Student: The target is a glycosyltransferase family 2 protein from Campylobacter coli.

Target sequence: MEIKYDVSIIVPVYNRENLIKPCIDSINAQTLDKSRWEVIFVDDASTDGSVEVIEKLINENINYRIIKREIPSGNASAPRNEGIKASLGKYVFFFGLR

Starting minibinder: ETKEEALEEFKRIVESMEGLGSAGTFEVEELEVYEEDGELRILLIAYYETGYDLEDLSKEEQEKFAKEFQDIVFKLIEKALQ

Predicted structure:
């Protein structure tokens, strides 16, 4: 694994279609040099429109990935650890709203 | 002035931001330095606590929490990249 970015932002997603849009709007609005950071969405098998909202709204200029889990984990650690393992940033920030 | 000094300064910044928020509370769960494949990496695990079940909030309330949370997140990113 090779560090490619300064910062990886890991965003857990589970049935958050009403909350994910403001998050994406904020990400899209950032003026920080886009080559320096990435966003990794980890979807824990959402059953609502969360993934569709992400795919529809995220700016293609953002370095992002969506990891779609097929079976919900039953705990927060598994999606978080998947995001961390996928990340290529020197700083790895996991941020949850709860 | 090295990597260790930079990491300690970042730890102080992160700890100083704990408890921030008006509608909710920024809480740090983990802040670690670790080595992977010969590279130092910094892991931050944090949450913004609303004090509510998010499903019970109106759309406007959810947007307010999400905005305040994102402002904190990107402020941290800016500080990390100084």
């Amino acid at each position: 694994m090779e560090i490619k970015y300064d910062v990886s932002i890991i965003v857990p997603v589970y049935n958050r279609e009403n909350l994910i849009k403001p998050c994406i709007d904020s990400i899209n609005a950032q003026t920080l040099d886009k080559s320096r950071w990435e966003v990794i969405f980890v979807d824990d098998a959402s059953t609502d429109g969360s993934v569709e909202v992400i795919e529809k709204l995220i700016n293609e200029n953002i370095n992002y990935r969506i990891i779609k889990r097929e079976i919900p984990s039953g705990n927060a650690s598994a999606p978080r650890n998947e995001g961390i393992k996928a990340s290529l940033g020197k700083y790895v920030f996991f941020f949850g709203l709860r | 002035e090295t990597k260790e000094e930079a990491l300690e300064e970042f730890k102080r910044i992160v700890e100083s931001m704990e408890g921030l928020g008006s509608a909710g509370t920024f809480e740090v769960e983990e802040l670690e330095v670790y080595e992977e494949d010969g590279e130092l990496r910094i892991l931050l695990i944090a949450y913004y606590e609303t004090g509510y079940d998010l499903e019970d909030l109106s759309k406007e309330e959810q947007e307010k929490f999400a905005k305040e949370f994102q402002d904190i997140v990107f402020k941290l990113i800016e500080k990390a990249l100084q």

Tutor: Every structure and binding outcome we discuss is a computational prediction, not a measurement.

Student: Asp37Glu in the binder would impair recognition of the target. True?

Tutor: Not true; predicted recognition stays about steady. Asp37, in a loop, hydrogen-bonds to the backbone of target Met1, while the longer glutamate finds no lasting contact. That bond seems to matter little. The starting design remains the running best.

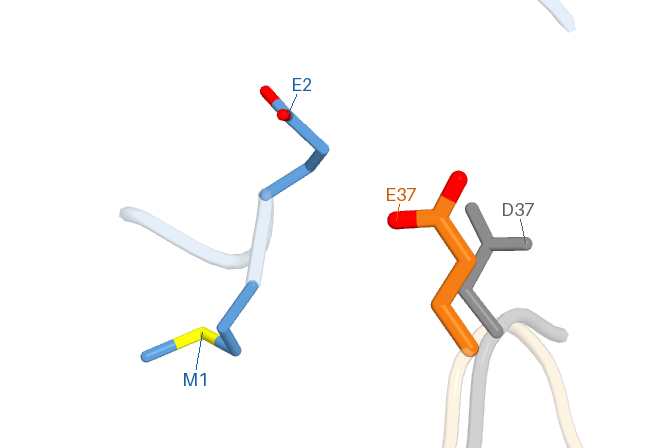
Asp37Glu near target Met1 and Glu2, with the old side chain gray, the new one orange and target residues blue. Throughout, dashed lines are the polar contacts of just the one model drawn; some don't hold up in repeat predictions, and the text doesn't count them.

Student: Would Gln70Met likely compromise the binder's hold?

Tutor: Unlikely; the hold is predicted to tighten. In the binder's second helix, Gln70 rests against target Cys23 and Ser26. Methionine keeps those contacts and reaches Ile27, and binder Phe69 also meets target Cys23. A flexible, nonpolar side chain probably suits this largely hydrophobic patch better than an amide. The swap is kept.

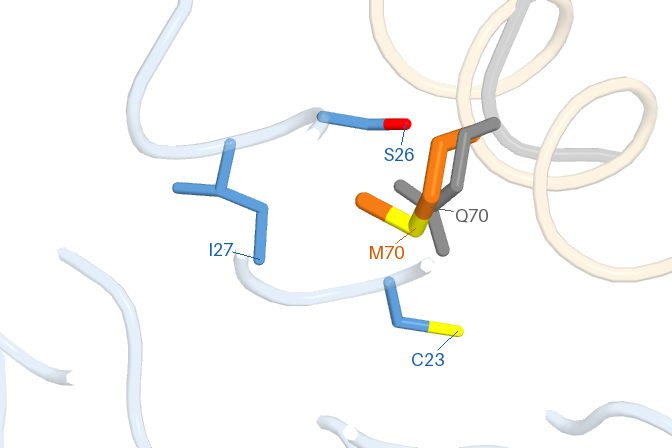
Gln70Met beside target Cys23, Ser26 and Ile27.

Student: Does Tyr48Asn/Leu54Ile make this a better binder?

Tutor: No, a far worse one in the prediction. Asn48 preserves the second strand's backbone hydrogen bonds to target Gly96 and Arg98. In the following loop, however, Leu54 lies against target Arg16, Leu97 and Arg98, whereas isoleucine only grazes Leu19. Its different branching may fit poorly, though losing the tyrosine ring could also matter.

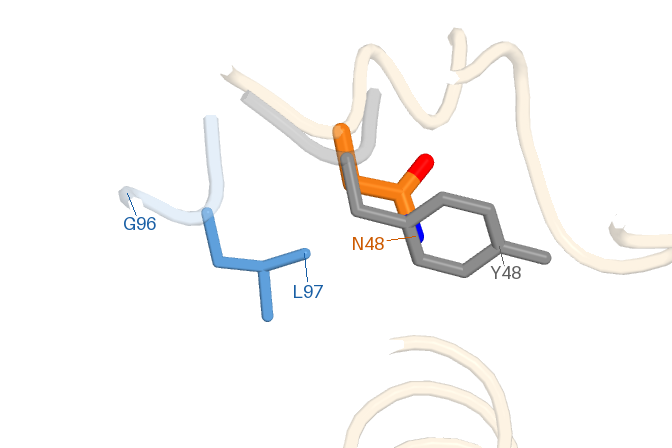
Tyr48Asn with target Gly96 and Leu97.

Student: Would Arg41Val/Glu78Arg be a gain or a loss for binding?

Tutor: Neither, as modelled. Arg41, on the second strand, touches target Met1 and Ile3 and hydrogen-bonds to Ser87 and Gly89; valine trades all that for contact with Val92. In the second helix, position 78 exchanges contact with target Leu32 for a hydrogen bond to Gln30. The effects may cancel, and neither swap is kept.

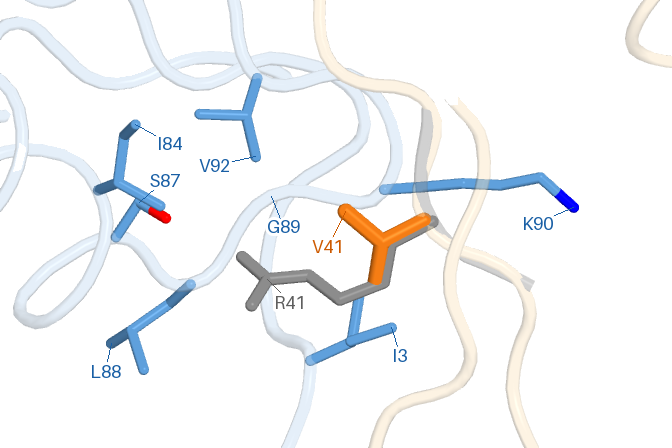
Arg41Val among target Ile3, Ser87, Gly89 and Val92.

Student: Leu40Met would impair recognition. True?

Tutor: Not true; computed recognition hardly changes. Either side chain at this strand position only brushes target Lys90, so there is apparently little to gain or lose. Leucine stays.

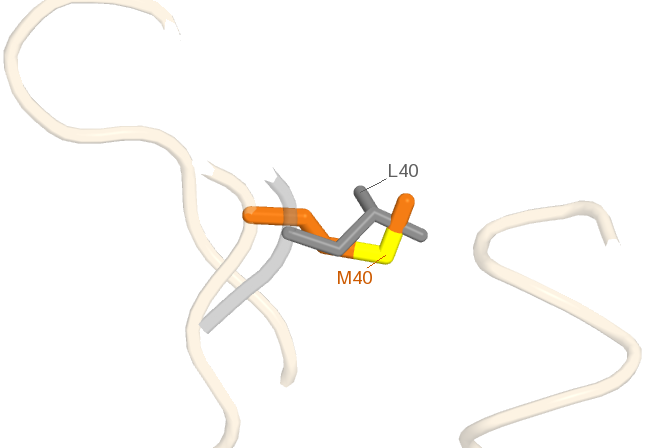
Leu40Met, with no target residue close enough to draw.

Student: Would Phe26Tyr/Ala66Leu likely compromise the hold?

Tutor: Yes, the predicted hold is far weaker. Phe26, on the first strand, touches target Phe95, but tyrosine makes no stable contact. Leu66, in the second helix, keeps target Pro22 and trades Leu19 for Leu97, while binder Tyr48 loses its backbone bonds to target Gly96 and Arg98. The hydroxyl may be unwelcome in a nonpolar spot, or leucine's bulk may pry the strands apart.

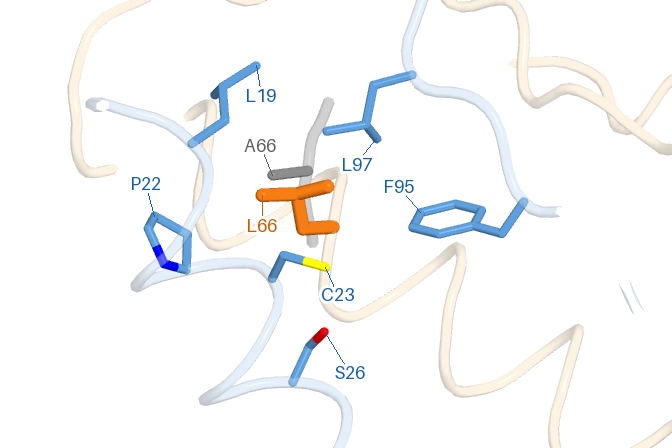
Ala66Leu amid target Leu19, Pro22, Cys23 and Leu97.

Student: Does Phe10Trp/Ile42Lys make it a better binder?

Tutor: No, it is predicted to be much worse. Phe10, in the first helix, meets target Tyr91 and Phe93; tryptophan holds neither. Ile42 pairs its backbone with target Lys90 and Val92, whereas lysine merely skims Lys90 and Tyr91. A charge beside target Lys90 could upset strand pairing, as could an oversized ring nearby, but this variant cannot separate them.

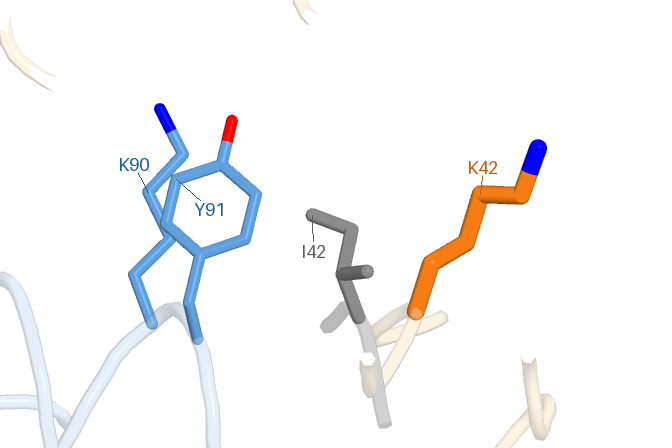
Ile42Lys next to target Lys90 and Tyr91.

Student: Would Glu49Asp/Thr50Ser be a gain or a loss?

Tutor: A predicted gain, and both join the running best. Where the second strand ends, Asp49 retains the salt bridge to target Arg98, and Ser50 retains the hydrogen bonds to its backbone. Elsewhere, binder Glu27 gains a salt bridge to that arginine and binder Phe65 meets target Leu19 and Leu97, though binder Tyr48 leaves Leu97. Smaller side chains may let the region settle, but their own contacts don't explain the gain.

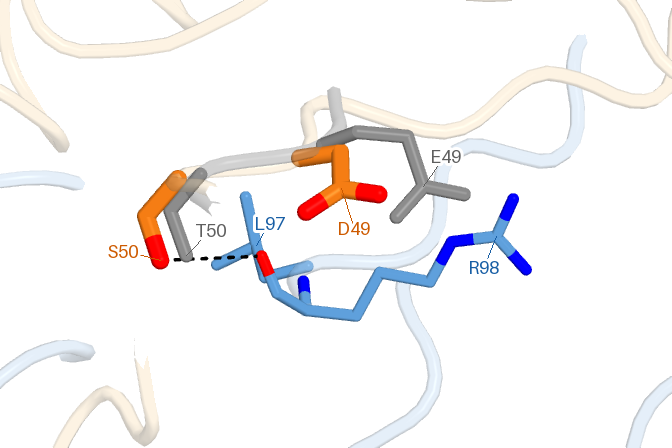
Glu49Asp/Thr50Ser with target Leu97 and Arg98.

Student: Ala46Arg would impair recognition. True?

Tutor: True, and severely: the prediction no longer places the binder reliably. Ala46 sits midway along the second strand, backbone-bonded to target Phe94 and Gly96 and tucked against Phe95. A long, charged side chain probably cannot fit this hydrophobic space.

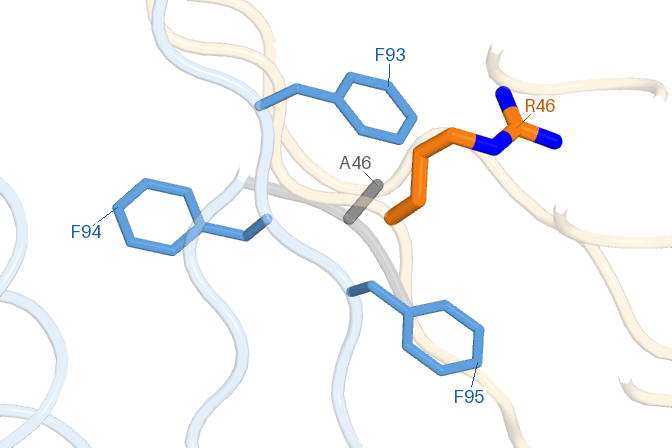
Ala46Arg by target Phe93, Phe94 and Phe95.

Student: Would Glu39Asp likely compromise the hold?

Tutor: Unlikely; the modelled hold stays much the same. At the start of the second strand, either acid leans on target Ile3, so length seems unimportant. Glutamate stays.

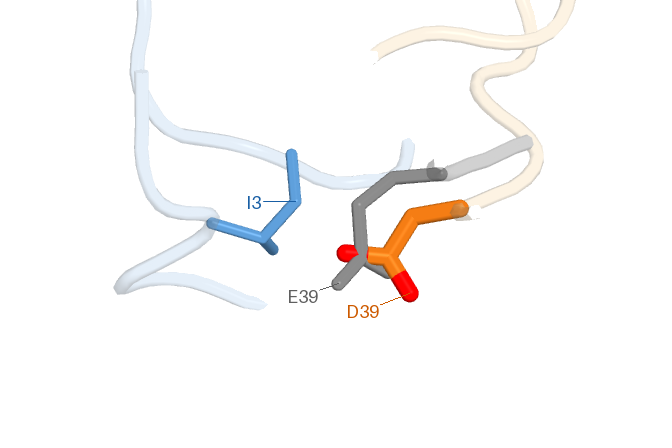
Glu39Asp beside target Ile3.

Student: Does Leu54Trp/Gln62Tyr make a better binder?

Tutor: No, a far worse one is predicted. Trp54 still touches target Leu97 and Arg98, even bonding to the latter's backbone, but loses Arg16. Tyr62, in the second helix, meets target Leu19 as glutamine does. Meanwhile, binder Asp49 loses its salt bridge to target Arg98, and binder Ser50 its backbone pairing there. The bulkier rings may displace the strand's end.

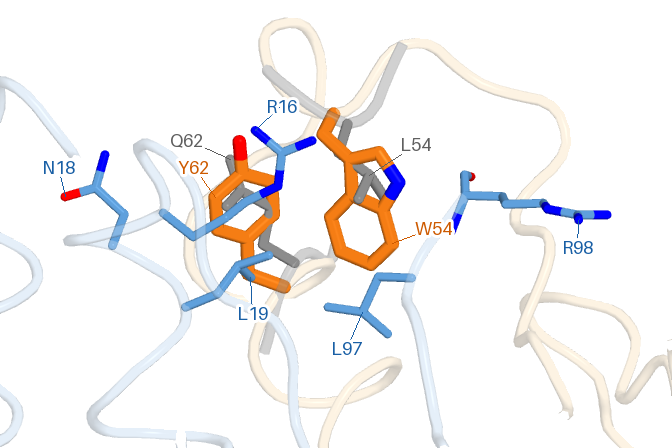
Leu54Trp/Gln62Tyr with target Arg16, Leu19, Leu97 and Arg98.

Student: Would Tyr48Gln/Ala66Ile be a gain or a loss?

Tutor: A large computed loss. Gln48 keeps its backbone bonds, and Ile66 adds target Leu97 to alanine's contacts with Pro22 and Cys23. Yet binder Asp49 loses its salt bridge, and binder Leu54 parts from target Arg16 and Arg98. Both variants enlarging Ala66 fare badly, as do both removing Tyr48, suggesting crowding or a missing ring, though neither change is tested alone.

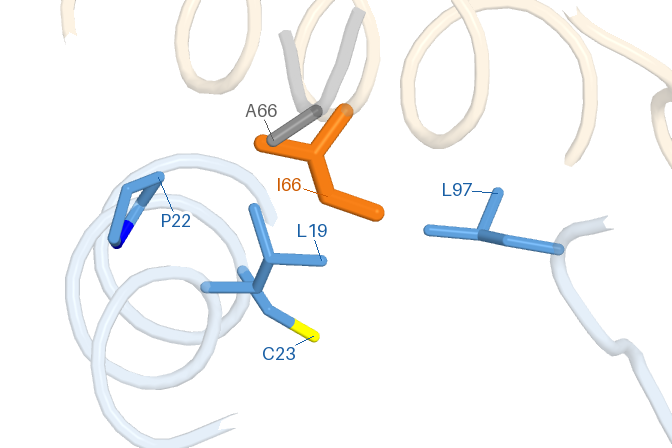
Ala66Ile among target Leu19, Pro22, Cys23 and Leu97.

Student: Glu27Gln would impair recognition. True?

Tutor: Not true; recognition is expected to hold steady. On the first strand, a salt bridge to target Arg98 becomes a hydrogen bond, so the charge appears dispensable. The running best keeps glutamate.

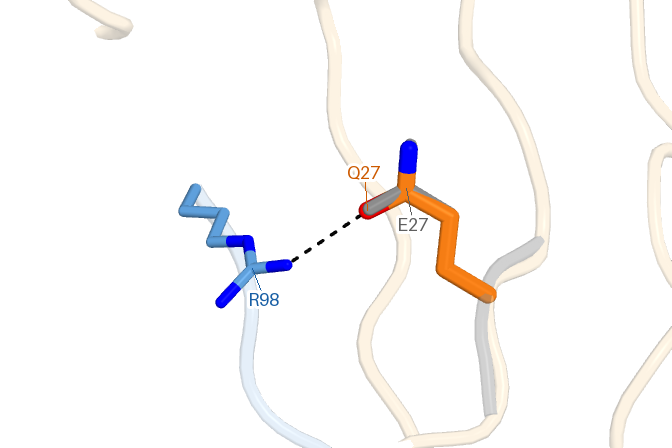
Glu27Gln near target Arg98.

Student: Would Phe10Ile/Phe65Tyr likely compromise the hold?

Tutor: Unlikely; the predicted hold tightens, and both swaps carry forward. Ile10 keeps target Tyr91 but gives up Phe93. Tyr65, in the second helix, preserves the ring's contacts with target Leu19 and Leu97 and adds a hydrogen bond to Arg98's backbone. Binder Glu27 and Asp49 lose their salt bridges, while binder Leu81 gains target Tyr91. The new hydroxyl plausibly helps, but the credit belongs to the pair.

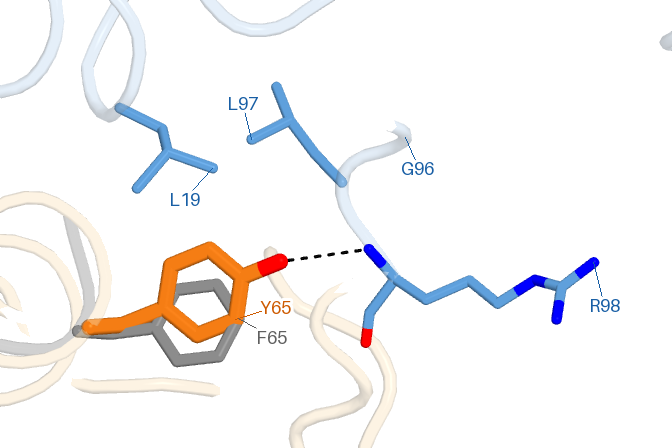
Phe65Tyr with target Leu19, Gly96, Leu97 and Arg98.

Student: Does Val73Ala/Leu81Lys make it a better binder?

Tutor: No, it is about the same in the prediction. In the second helix, Ala73 keeps target Phe95 and adds Ile9. Lys81 retains target Arg36 but loses leucine's contacts with Asp6, Val7 and Tyr91. The swaps may offset each other or both be mild; neither is kept.

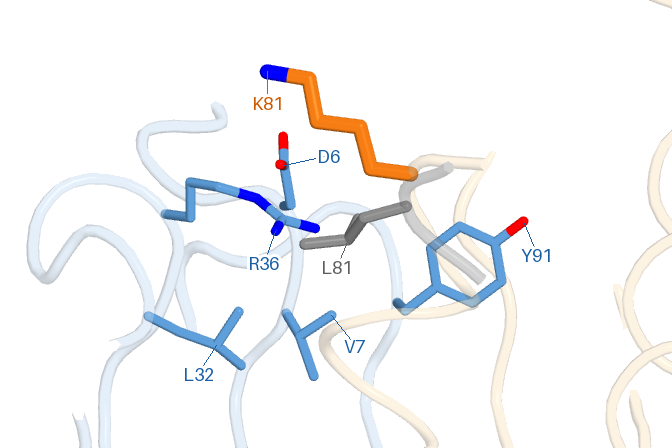
Leu81Lys near target Asp6, Val7, Arg36 and Tyr91.

Student: Would Phe26Asn/Arg41Gln be a gain or a loss?

Tutor: A large predicted loss, with no dependable bound arrangement. In the running best, Phe26 touches target Phe95, and Arg41 hydrogen-bonds to target Ser87 and Gly89. Since an earlier variant tolerates losing Arg41, the polar replacement for Phe26 is the likelier cause, although that is an inference.

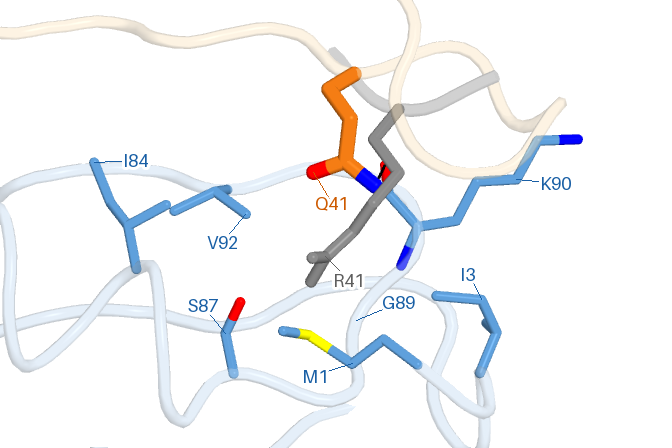
Arg41Gln among target Met1, Ile3, Ser87 and Gly89.

Student: Val73Thr would impair recognition. True?

Tutor: True, predicted recognition suffers, so valine stays. Threonine has a similar shape and still touches target Phe95, so contacts alone don't explain it. With alanine tolerated here in a paired swap, the likely cost is burying a hydroxyl among nonpolar groups.

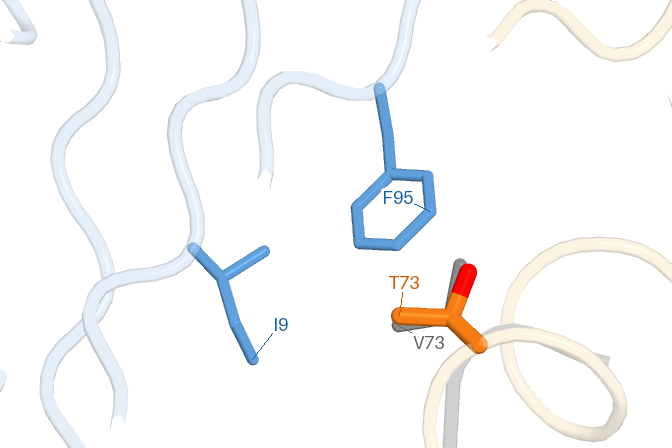
Val73Thr beside target Ile9 and Phe95.

Student: Which design comes out best overall?

Tutor: The one carrying Phe10Ile/Glu49Asp/Thr50Ser/Phe65Tyr/Gln70Met. It is predicted to bind far better than the start, with a confidently modelled interface.

Its sequence: ETKEEALEEIKRIVESMEGLGSAGTFEVEELEVYEEDGELRILLIAYYDSGYDLEDLSKEEQEKYAKEFMDIVFKLIEKALQ

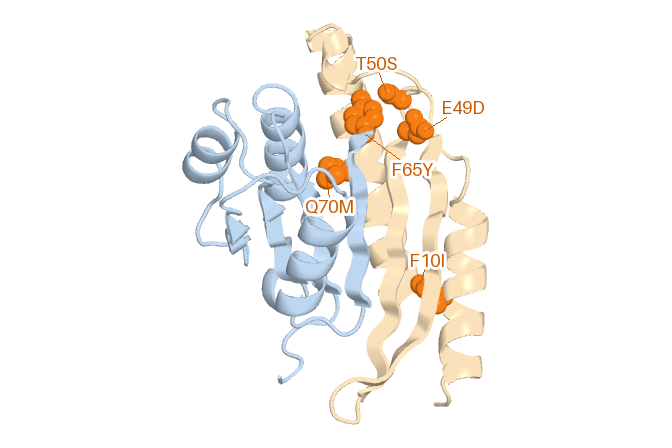
The whole final complex, with the target pale blue, the binder pale orange and side chains that differ from the start as orange spheres.

Student: So what does this target want from a binder?

Tutor: The predictions favor a binder strand, from Ile42 through to Ser50 just beyond it, pairing its backbone with target Lys90 to Arg98. Alongside it, helical Phe69, Met70, Val73, Phe74 and Ile77 cover the target's hydrophobic face around Ile9, Cys23, Ile27 and Phe95. Methionine at 70 is the one improvement shown in isolation. Asp49 with Ser50, and Ile10 with a hydrogen-bonding Tyr65, are favored as pairs.

They also favor keeping binder Ala46 small and position 73 nonpolar. Paired swaps suggest retaining small Ala66, aromatic Phe26 and Tyr48, and aliphatic Ile42 and Leu54, while positions 27, 37, 39 and 40 accept conservative changes. What they disfavor is charge or unpartnered polar groups against the hydrophobic face, and bulk that disturbs the strand pairing near target Leu97 and Arg98.